# Questions and answers on a nanobody for CinA, one pair of mutations at a time

## Which surface does the binder cover?

The binder covers a patch of helices, and the short loop between two of them, on the damage-inducible protein CinA from a Phycisphaerae bacterium. The patch mixes greasy side chains with acidic ones, so a binder can use both close packing and charge. The binder is a nanobody, a single antibody domain that reaches its target mostly through three loops, CDR1, CDR2 and CDR3. Residues are numbered sequentially along each chain shown.

Target sequence: MTTNAELIGQLLCDSGLCLSTAESCTGGLIASKFTAISGASVWYTGGWVTYSNTMKTSHLLVPELLLDTYGAVSSQVAQAMCEGARKQSGTSVSLCTTGIAGPTGGTDAKPVGTVYVGCAIEEDVDVRHFLFSGTRSRIQNMAVEATLQLLIEKLT

Starting binder: QVQLVESGGGLVQAGGSLRLSCVVSGSISSNYAMGWYRQAPGKQRELVAAIYNESRIIYVDSVKGRFTISKDNAKKTVYLQMNSLKPEDTADYFCNLEILSRRSGYVWGQGTQVTVSS

A model of the two together, with the target as the first chain:
């Protein structure tokens, strides 16, 4: 049975594309899915875990004005994270996550489980908004799976 | 080393228009974001509009549909076209440049006053 990460690797190889990741709330779990696959270095370049706003600005070129205006958990920051990851890695494809895995950190406007997932292919950036429920680790894992599924959707 | 000079402010009646300009001097070899901020007397400075990542544009809700940010790379100039001006738009307007690098930093202009009379 082919996992979603294995399918992504196959699709990227077939298309000659390379992938990078920019993770916040998922903490490197997306990167881990890719690096667990033998031969991933052909199509997976690497990624960042930009857990703080400073890391987003200094390493992914996310403008501070977006963080100040919309917060790190926003479609605007997710889009900038994807764009920064592509630019800083030189890859055609990038994935990003930013969200609130909990159990704390939620607000009325952005409750625990709020996650933005981004996928960039060249200049085309698609950001999706999710509200997951469950424990911290369940929210993280659902965010990982949603991110992989979005990329498969965009590659097929 | 990098300096920003704003111009185009002044007195205008409500419903009128002004065009602000921000000229960038010096060399910039990094990626950057540019924005317009404003500060009314006794208020905190707030974002009005910004342009970043080559062509991404944002506006705060209070100016959306009335203000347009644009840039001319050849002239190293960023513009703010302000239409349908209201008295609440009265403020000092500041151009800001954010250098997008591992050590991001802001550069501010000196500002230009916009006064909208009723």
């Amino acid at each position: 049975m082919t996992t979603n990460a294995e399918l992504i690797g196959q699709l990227l190889c077939d298309s000659g594309l390379c992938l990078s990741t920019a993770e916040s709330c998922t903490g490197g779990l997306i990167a881990s899915k890719f690096t667990a696959i033998s031969g991933a270095s052909v199509w997976y370049t690497g990624g960042w875990v930009t857990y703080s706003n400073t890391m987003k600005t200094s390493h992914l070129l996310v403008p501070e004005l977006l963080l100040d205006t919309y917060g790190a958990v926003s479609s605007q920051v997710a889009q900038a994270m994807c764009e920064g990851a592509r630019k800083q890695s030189g890859t055609s494809v990038s994935l990003c996550t930013t969200g609130i895995a909990g159990p704390t950190g939620g607000t009325d406007a952005k409750p625990v489980g709020t996650v933005y997932v981004g996928c960039a292919i060249e200049e085309d950036v698609d950001v999706r908004h999710f509200l997951f429920s469950g424990t911290r680790s369940r929210i993280q894992n659902m965010a990982v799976e949603a991110t992989l599924q979005l990329l498969i959707e965009k590659l097929t | 080393q990098v300096q920003l000079v704003e111009s185009g402010g002044g007195l205008v009646q409500a419903g009128g228009s002004l065009r602000l300009s921000c000229v960038v001097s010096g060399s910039i070899s990094s990626n950057y974001a540019m924005g317009w901020y404003r500060q009314a007397p006794g208020k905190q400075r707030e974002l009005v509009a910004a342009i970043y990542n080559e062509s991404r544009i944002i506006y705060v809700d209070s100016v959306k549909g009335r203000f347009t940010i644009s840039k001319d790379n050849a002239k190293k100039t960023v513009y703010l076209q302000m239409n349908s001006l209201k008295p609440e738009d009265t403020a000092d307007y500041f151009c800001n440049l954010e250098i997008l690098s591992r050590r991001s930093g802001y550069v501010w202009g000196q500002g230009t006053q916009v006064t909208v009379s009723s």

On the target, the loop offers Leu61, Val62 and Pro63. The helices offer Leu65, Leu66 and Tyr70 for packing, and Glu64, Asp68 and Glu83 as negative charges.

In the starting binder, Tyr52 and Ile58 of CDR2 rest on target Leu66, and Arg56 pairs its positive charge with target Glu83. In CDR3, Leu100 sits against target Leu61 and Pro63, while Glu98 hydrogen-bonds to the backbone of target Glu64.

Both the structures and the verdicts on binding here are computed; none has been measured in a laboratory. Each step is compared with the current lead, the best design up to that point.

## Leu100→Phe and Ser104→Gly

What is the expected effect of Leu100→Phe and Ser104→Gly, both in CDR3, on binding?

Result: They are expected to diminish binding, by a large margin, so the current lead stays. Leu100 packs on target Leu61 and Pro63, while Ser104 has no steady contact. The variant gets no reliable modelled placement, so its new contacts can't be read. Phenylalanine is bulkier than leucine and may crowd this spot, though the glycine could also contribute.

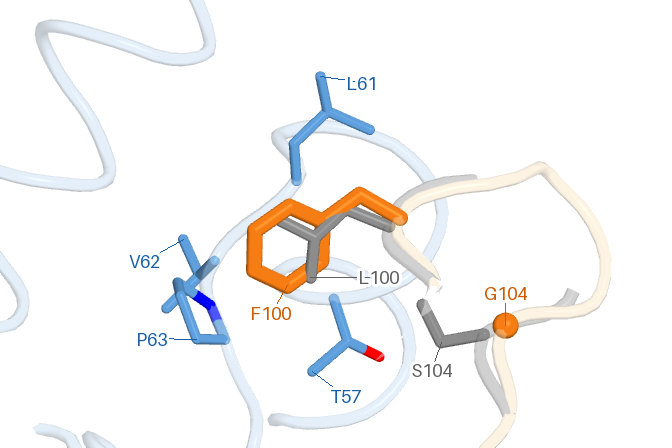
Close-up of Leu100→Phe and Ser104→Gly laid onto the earlier design's pose, with the old side chains gray, the new ones orange, and target residues including Leu61 and Pro63 blue. These views use one predicted model apiece and draw its polar contacts as dashes; only those that persist from model to model count as bonds in the text.

## Ser101→Thr and Ser104→Asn

If Ser101→Thr and Ser104→Asn went into CDR3, would the complex be more or less stable?

Result: Much less stable, by prediction, and the mutations are dropped. Ser101 only grazes target Thr57, Ser58 and Leu61, and Ser104 makes no steady contact. The model finds no trustworthy pose for the variant. Such weak starting contacts don't explain so large a loss.

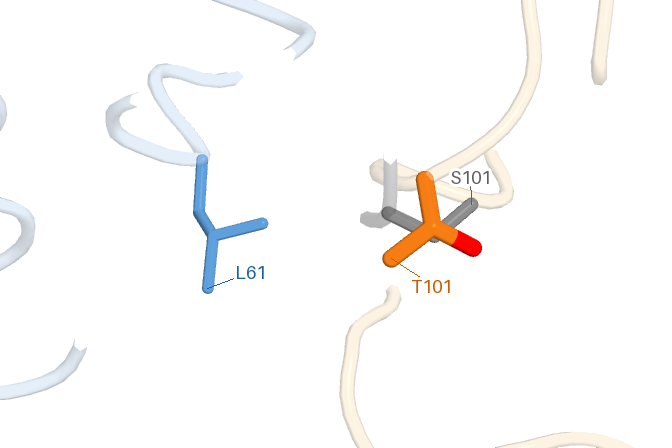
Close-up of Ser101→Thr beside target Leu61.

## Asn31→Arg and Leu100→Asp

Does the variant with Asn31→Arg in CDR1 and Leu100→Asp in CDR3 still hold onto the target as well as before?

Result: No, it is predicted to hold on far less well, and the current lead stands. Asn31 makes only slight contact with target Leu61 and Lys87, whereas Leu100 packs on Leu61 and Pro63. No dependable pose emerges for the variant. A charged aspartate is probably a poor replacement for leucine against greasy neighbors, and the arginine also places a positive charge near Lys87's.

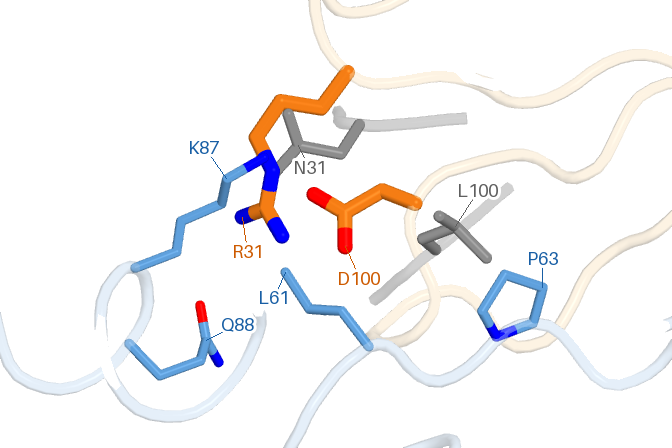
Close-up of Leu100→Asp and Asn31→Arg laid onto the earlier design's pose, near target Leu61, Pro63 and Lys87.

## Arg56→Leu and Ile58→Ser

How do Arg56→Leu and Ile58→Ser, both in CDR2, alter the way the binder recognises the target?

Result: Recognition is predicted to worsen, and neither mutation is kept. Arg56 gives up its salt bridge with target Glu83; as leucine it packs on Leu66, Gln76 and Gln79 instead. Ser58 hydrogen-bonds to Tyr70 but no longer reaches Leu66, and binder Tyr52 loses Leu66 too. A new hydrogen bond from binder Ser55 to Gln79 doesn't make up the difference. The lost charge pair is a likely part of the cost, though the two changes can't be separated.

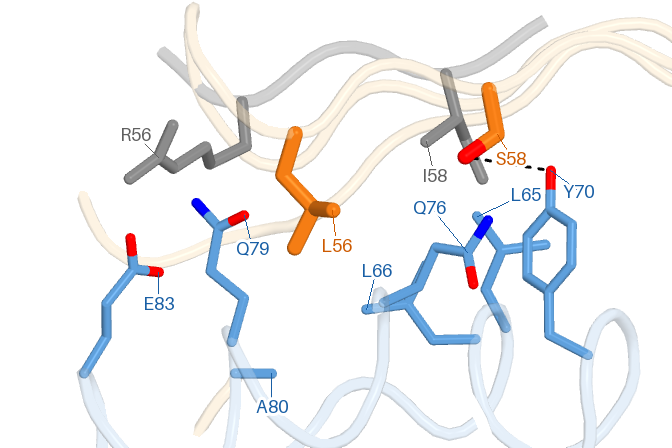
Close-up of Arg56→Leu and Ile58→Ser, with target Leu66, Tyr70, Gln79 and Glu83 among the residues drawn.

## Tyr52→Thr and Ser104→Tyr

Should a reader expect Tyr52→Thr in CDR2 and Ser104→Tyr in CDR3 to boost binding?

Result: No, the prediction is a steep decline, and the current lead is unchanged. Tyr52 packs on target Pro63 and Leu66; Ser104 has no steady partner. The variant can't be placed with confidence. Threonine is much smaller than tyrosine and probably covers less of the greasy surface, but the added tyrosine at 104 may matter as well.

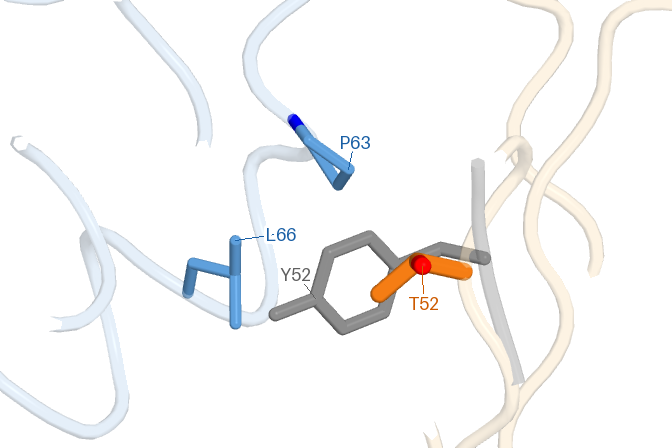
Close-up of Tyr52→Thr beside target Pro63 and Leu66.

## Ser101→His and Arg102→Tyr

What do Ser101→His and Arg102→Tyr, neighbors in CDR3, do to affinity for the target?

Result: They are predicted to reduce it greatly, so both are set aside. The original side chains touch the target only lightly, Ser101 at Thr57, Ser58 and Leu61, and Arg102 at Ser58. The modelling yields no firm position for the variant. Both newcomers are rings, and bulk may be hard to fit here, but the contacts alone don't settle it.

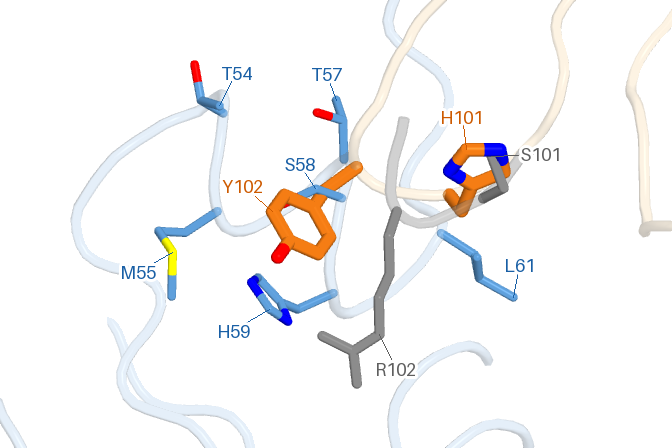
Close-up of Arg102→Tyr and Ser101→His laid onto the earlier design's pose, near target Thr57, Ser58 and Leu61.

## Ile58→Tyr and Tyr106→Asp

What is the expected effect of Ile58→Tyr in CDR2 and Tyr106→Asp in CDR3?

Result: A large loss of binding is expected, and the current lead remains. Ile58 packs on target Leu66 and Tyr70, and Tyr106 on Glu64. The variant's pose is too uncertain to interpret. Aspartate would bring a negative charge towards the negative Glu64, a plausible source of repulsion, although the larger side chain at 58 could also be to blame.

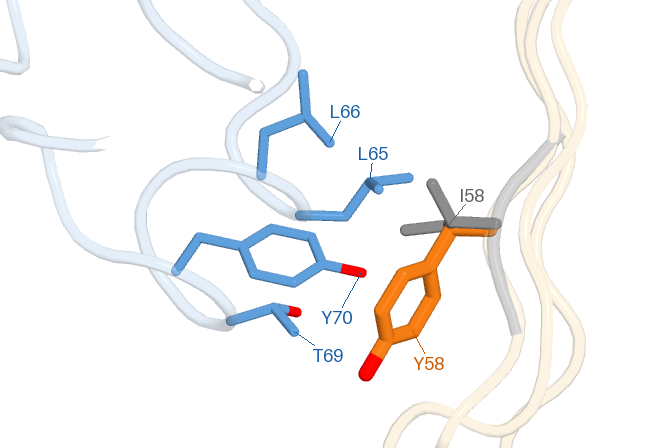
Close-up of Ile58→Tyr laid onto the earlier design's pose, near target Leu66 and Tyr70.

## Tyr52→Trp and Leu100→Gln

With Tyr52→Trp in CDR2 and Leu100→Gln in CDR3, would the complex be more or less stable?

Result: Far less stable, according to the prediction, and the mutations go no further. Tyr52 rests on target Pro63 and Leu66, Leu100 on Leu61 and Pro63. Again no pose can be trusted. Polar glutamine probably suits the greasy loop less well than leucine, while tryptophan adds size at 52; the step doesn't say which hurts more.

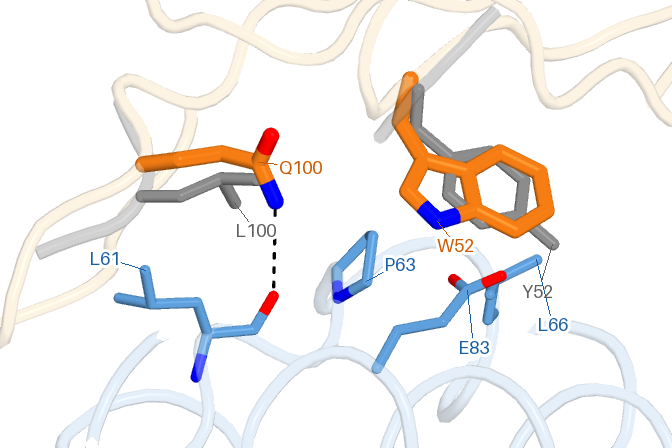
Close-up of Tyr52→Trp and Leu100→Gln, with target Leu61, Pro63, Leu66 and Glu83 drawn.

## Ala33→Ile and Tyr106→Lys

Does the variant with Ala33→Ile in CDR1 and Tyr106→Lys in CDR3 hold onto the target as well as before?

Result: Yes, and better, by prediction; it becomes the current lead. Ala33 touches target Pro63, and Ile33 reaches both Pro63 and Leu65. Lys106 still packs on Glu64, as tyrosine did, and adds a salt bridge with it. Binder Leu47 loses Thr69 and Tyr52 loses Pro63, so the gain isn't free. The new pairing of opposite charges probably helps, but the larger side chain at 33 may share the credit.

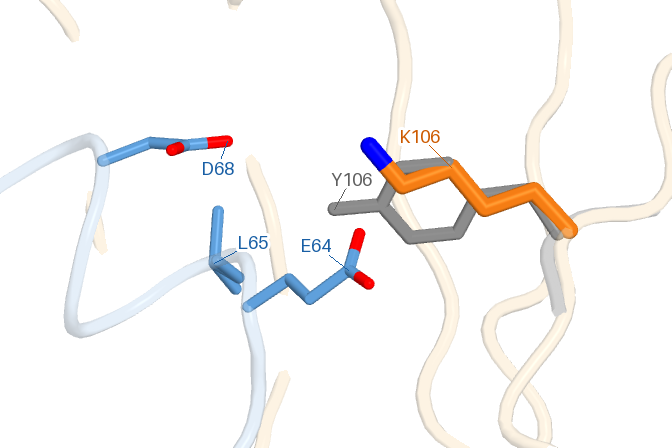
Close-up of Tyr106→Lys near target Glu64, Leu65 and Asp68.

## Tyr52→Phe and Leu100→Phe

How do Tyr52→Phe in CDR2 and Leu100→Phe in CDR3 alter recognition of the target?

Result: Recognition is predicted to worsen, and the current lead keeps its place. Phe52 still packs on target Leu66, and Phe100 still packs on Pro63, just as the residues they replace do. Elsewhere, binder Leu47 gains Thr69 and Ile58 loses Leu65. These small shifts don't account for the result.

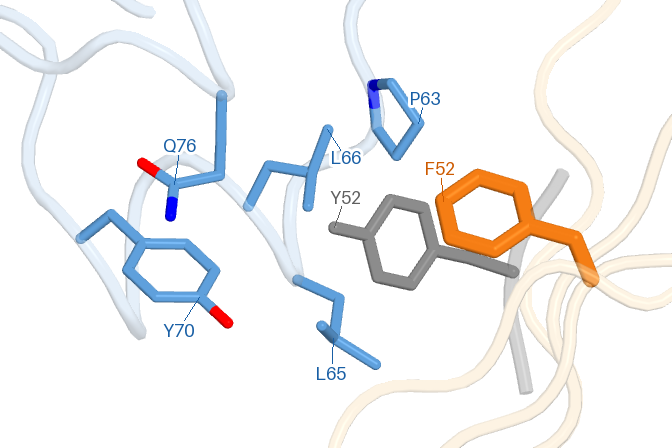
Close-up of Tyr52→Phe, with target Pro63, Leu65 and Leu66 among the residues drawn.

## Glu54→Ser and Gly105→Ser

Should a reader expect Glu54→Ser in CDR2 and Gly105→Ser in CDR3 to boost binding?

Result: Yes, a boost is predicted, and both serines join the current lead. Neither position has a steady target contact before or after. Around them, binder Leu47 gains Thr69, and Tyr52 moves from Leu66 to Pro63, while Ile58 loses Leu65. This is an exchange of contacts more than a clear gain, so the cause stays open.

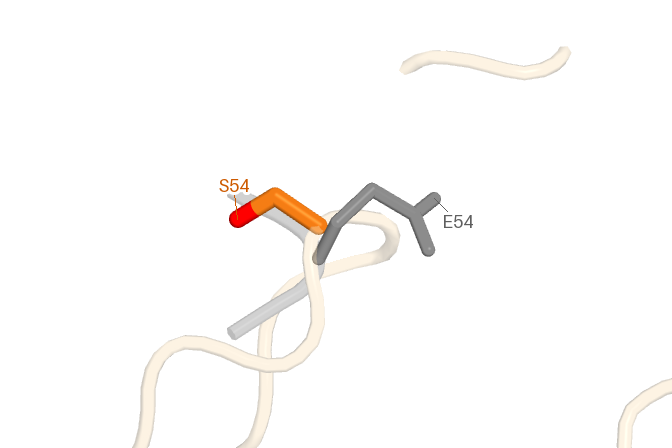
Close-up of Glu54→Ser, with the old binder laid onto the new pose and no target residue close enough to be drawn.

## Arg56→Ser and Arg102→Pro

What do Arg56→Ser in CDR2 and Arg102→Pro in CDR3 do to affinity?

Result: They are predicted to reduce it severely, so the current lead keeps both arginines. Arg56 packs on target Gln79 and forms a salt bridge with Glu83; Ser56 only brushes Gln79. Arg102 hydrogen-bonds to His59, and Pro102 merely skims Ser58 and Leu61. Binder Leu47, Ala50 and Glu98 also lose packing. Two polar anchors vanish together, which probably explains much of the drop but not how it divides between them.

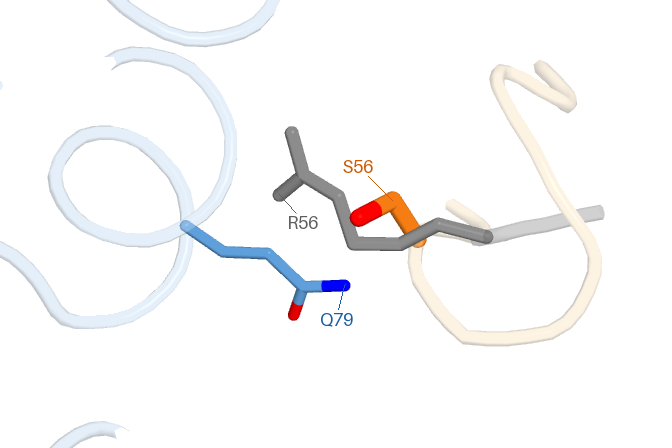
Close-up of Arg56→Ser beside target Gln79, with the old binder laid onto the new pose.

## Tyr52→Phe and Leu100→Phe on the newer lead

What is the expected effect of the same two phenylalanines on the lead that now carries Ser54 and Ser105?

Result: They are expected to diminish binding strongly, and they are rejected. Phe52 packs on target Leu66, where Tyr52 now packs on Pro63. Phe100 touches Leu61 as well as Pro63. Contacts are kept or even added, so they don't explain the loss.

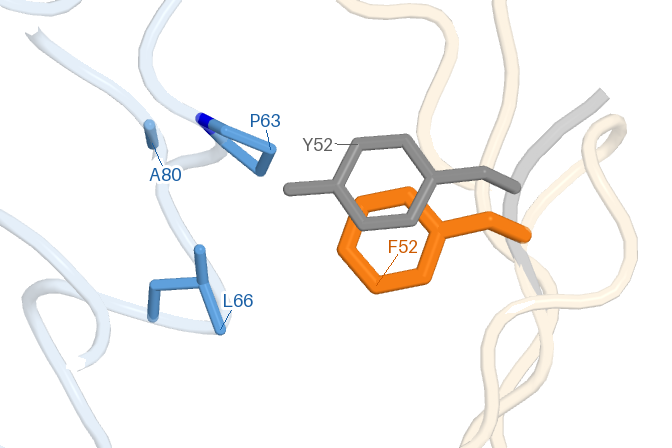
Close-up of Tyr52→Phe near target Pro63, Leu66 and Ala80.

## Ile33→Leu and Tyr59→Leu

If Ile33→Leu in CDR1 and Tyr59→Leu in CDR2 went into the binder, would the complex be more or less stable?

Result: Less stable, the prediction says, and the current lead is retained. Leu33 packs on target Pro63 and Leu65, exactly as Ile33 does. Tyr59 has a faint contact with Tyr70 that Leu59 lacks, and nearby Ala50 loses Leu65. Those losses may contribute, but they are modest.

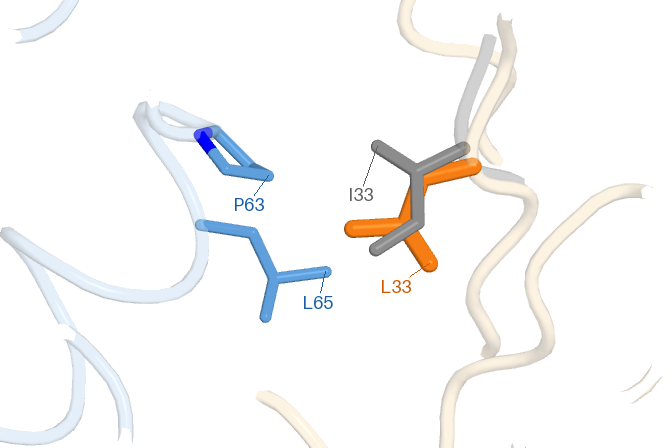
Close-up of Ile33→Leu beside target Pro63 and Leu65.

## Ser30→Asp and Ile33→Pro

Does the variant with Ser30→Asp and Ile33→Pro, both in CDR1, still hold on as well as before?

Result: Yes, and better, as far as the prediction goes; it takes over as the current lead. Position 30 has no steady target contact with either residue. Pro33 keeps target Pro63 but gives up Leu65. Binder Tyr52 now packs on Leu65 and Leu66 instead of Pro63, Asn53 gains a hydrogen bond to Glu83, and Leu47 loses Thr69. Proline is more compact than isoleucine and may leave Leu65 open to Tyr52, though the part played by Asp30 is unknown.

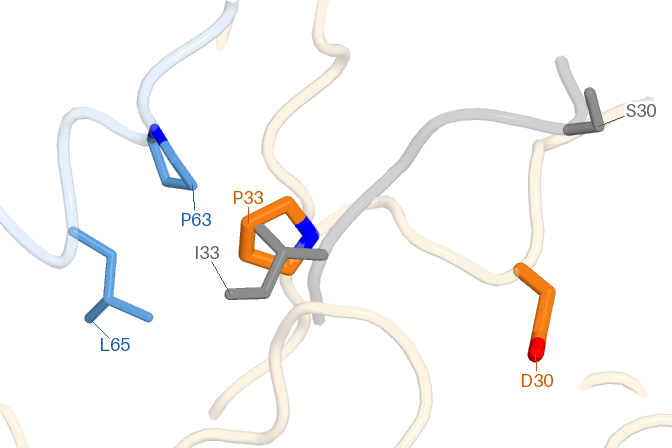
Close-up of Ile33→Pro and Ser30→Asp near target Pro63 and Leu65.

## Arg56→Tyr and Glu98→Gly

How do Arg56→Tyr in CDR2 and Glu98→Gly in CDR3 alter the way the binder recognises the target?

Result: Recognition is predicted to worsen drastically, and the current lead is left as it is. Arg56 holds target Glu83 through a salt bridge. Glu98 packs on Pro63 and Glu64 and hydrogen-bonds to the backbone of Glu64 and Leu65, despite lying close to Glu64's like charge. The variant has no credible modelled pose. Tyrosine lacks arginine's charge and glycine has no side chain to bond with, so both anchors are probably lost.

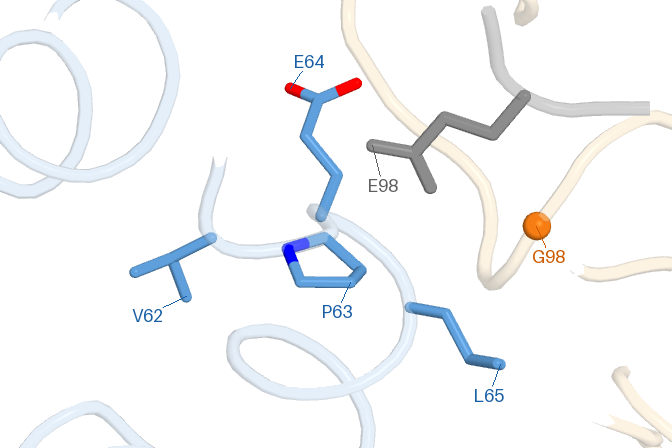
Close-up of Glu98→Gly laid onto the earlier design's pose, near target Pro63, Glu64 and Leu65.

## Tyr52→Ala and Lys106→Arg

Should a reader expect Tyr52→Ala in CDR2 and Lys106→Arg in CDR3 to boost binding?

Result: No, a sharp decline is predicted, and neither mutation is adopted. Ala52 hardly reaches target Leu65 and Leu66, on which Tyr52 packs. Arg106 keeps the salt bridges with Glu64 and Asp68 but no longer packs on Glu64. Binder Asn53 packs on Pro63 and loses its hydrogen bond to Glu83. Since the charge at 106 survives, the missing aromatic ring is the likelier culprit, though the pair was not split.

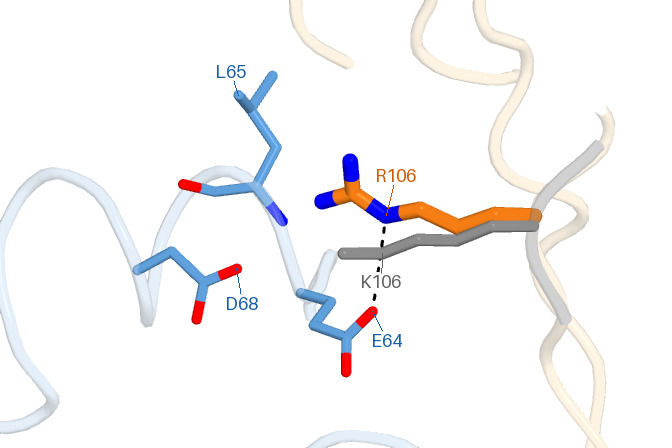
Close-up of Lys106→Arg near target Glu64, Leu65 and Asp68.

## Which design is predicted to be best?

The best is the lead that gained Asp30 and Pro33. Relative to the start it carries Ser30→Asp, Ala33→Pro, Glu54→Ser, Gly105→Ser and Tyr106→Lys, and it is predicted to bind far better, with a confidently modelled interface.

Final binder: QVQLVESGGGLVQAGGSLRLSCVVSGSISDNYPMGWYRQAPGKQRELVAAIYNSSRIIYVDSVKGRFTISKDNAKKTVYLQMNSLKPEDTADYFCNLEILSRRSSKVWGQGTQVTVSS

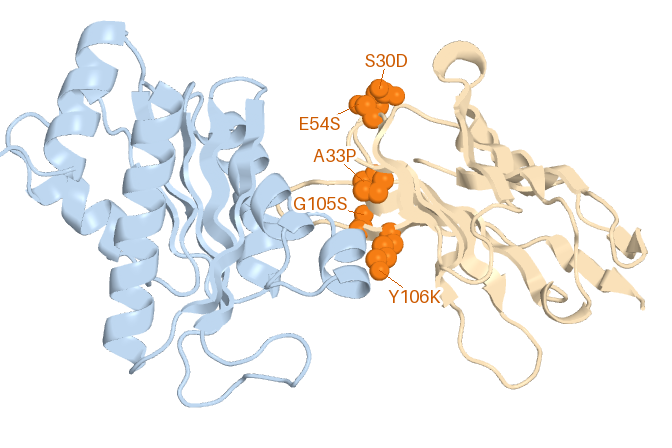
The whole final complex, with the target pale blue, the binder pale orange, and the side chains that differ from the start shown as orange spheres.

## What does this target want from a binder?

The predictions favor a greasy center framed by charge. Tyr52 covers target Leu65 and Leu66 in the final design; phenylalanine, tryptophan, threonine and alanine all fare worse there, though always alongside another mutation. Leu100 suits Pro63, and phenylalanine, aspartate and glutamine all do worse, again in pairs. Ile58 looks worth keeping, since serine and tyrosine both appear in losing pairs.

Around that center, the target's acids favor positive partners. Arg56 faces Glu83, and no uncharged replacement tried does as well. Lys106 faces Glu64 and Asp68; aspartate there belongs to a losing pair, and arginine, despite its charge, is no proven substitute. Arg102 is best left to bond with His59. Glu98 is the exception, an acid that earns its place through the target's backbone.

Position 33 favors a compact greasy residue, with proline in the best design. The predictions advise against shrinking Tyr52, removing the charge at 56, or putting polar groups at 100. Changes at 101 and 104 also accompany losses, for reasons the contacts leave unclear. The gains that came with Ser54, Ser105 and Asp30, which touch nothing on the target, are a reminder that contacts don't tell the whole story.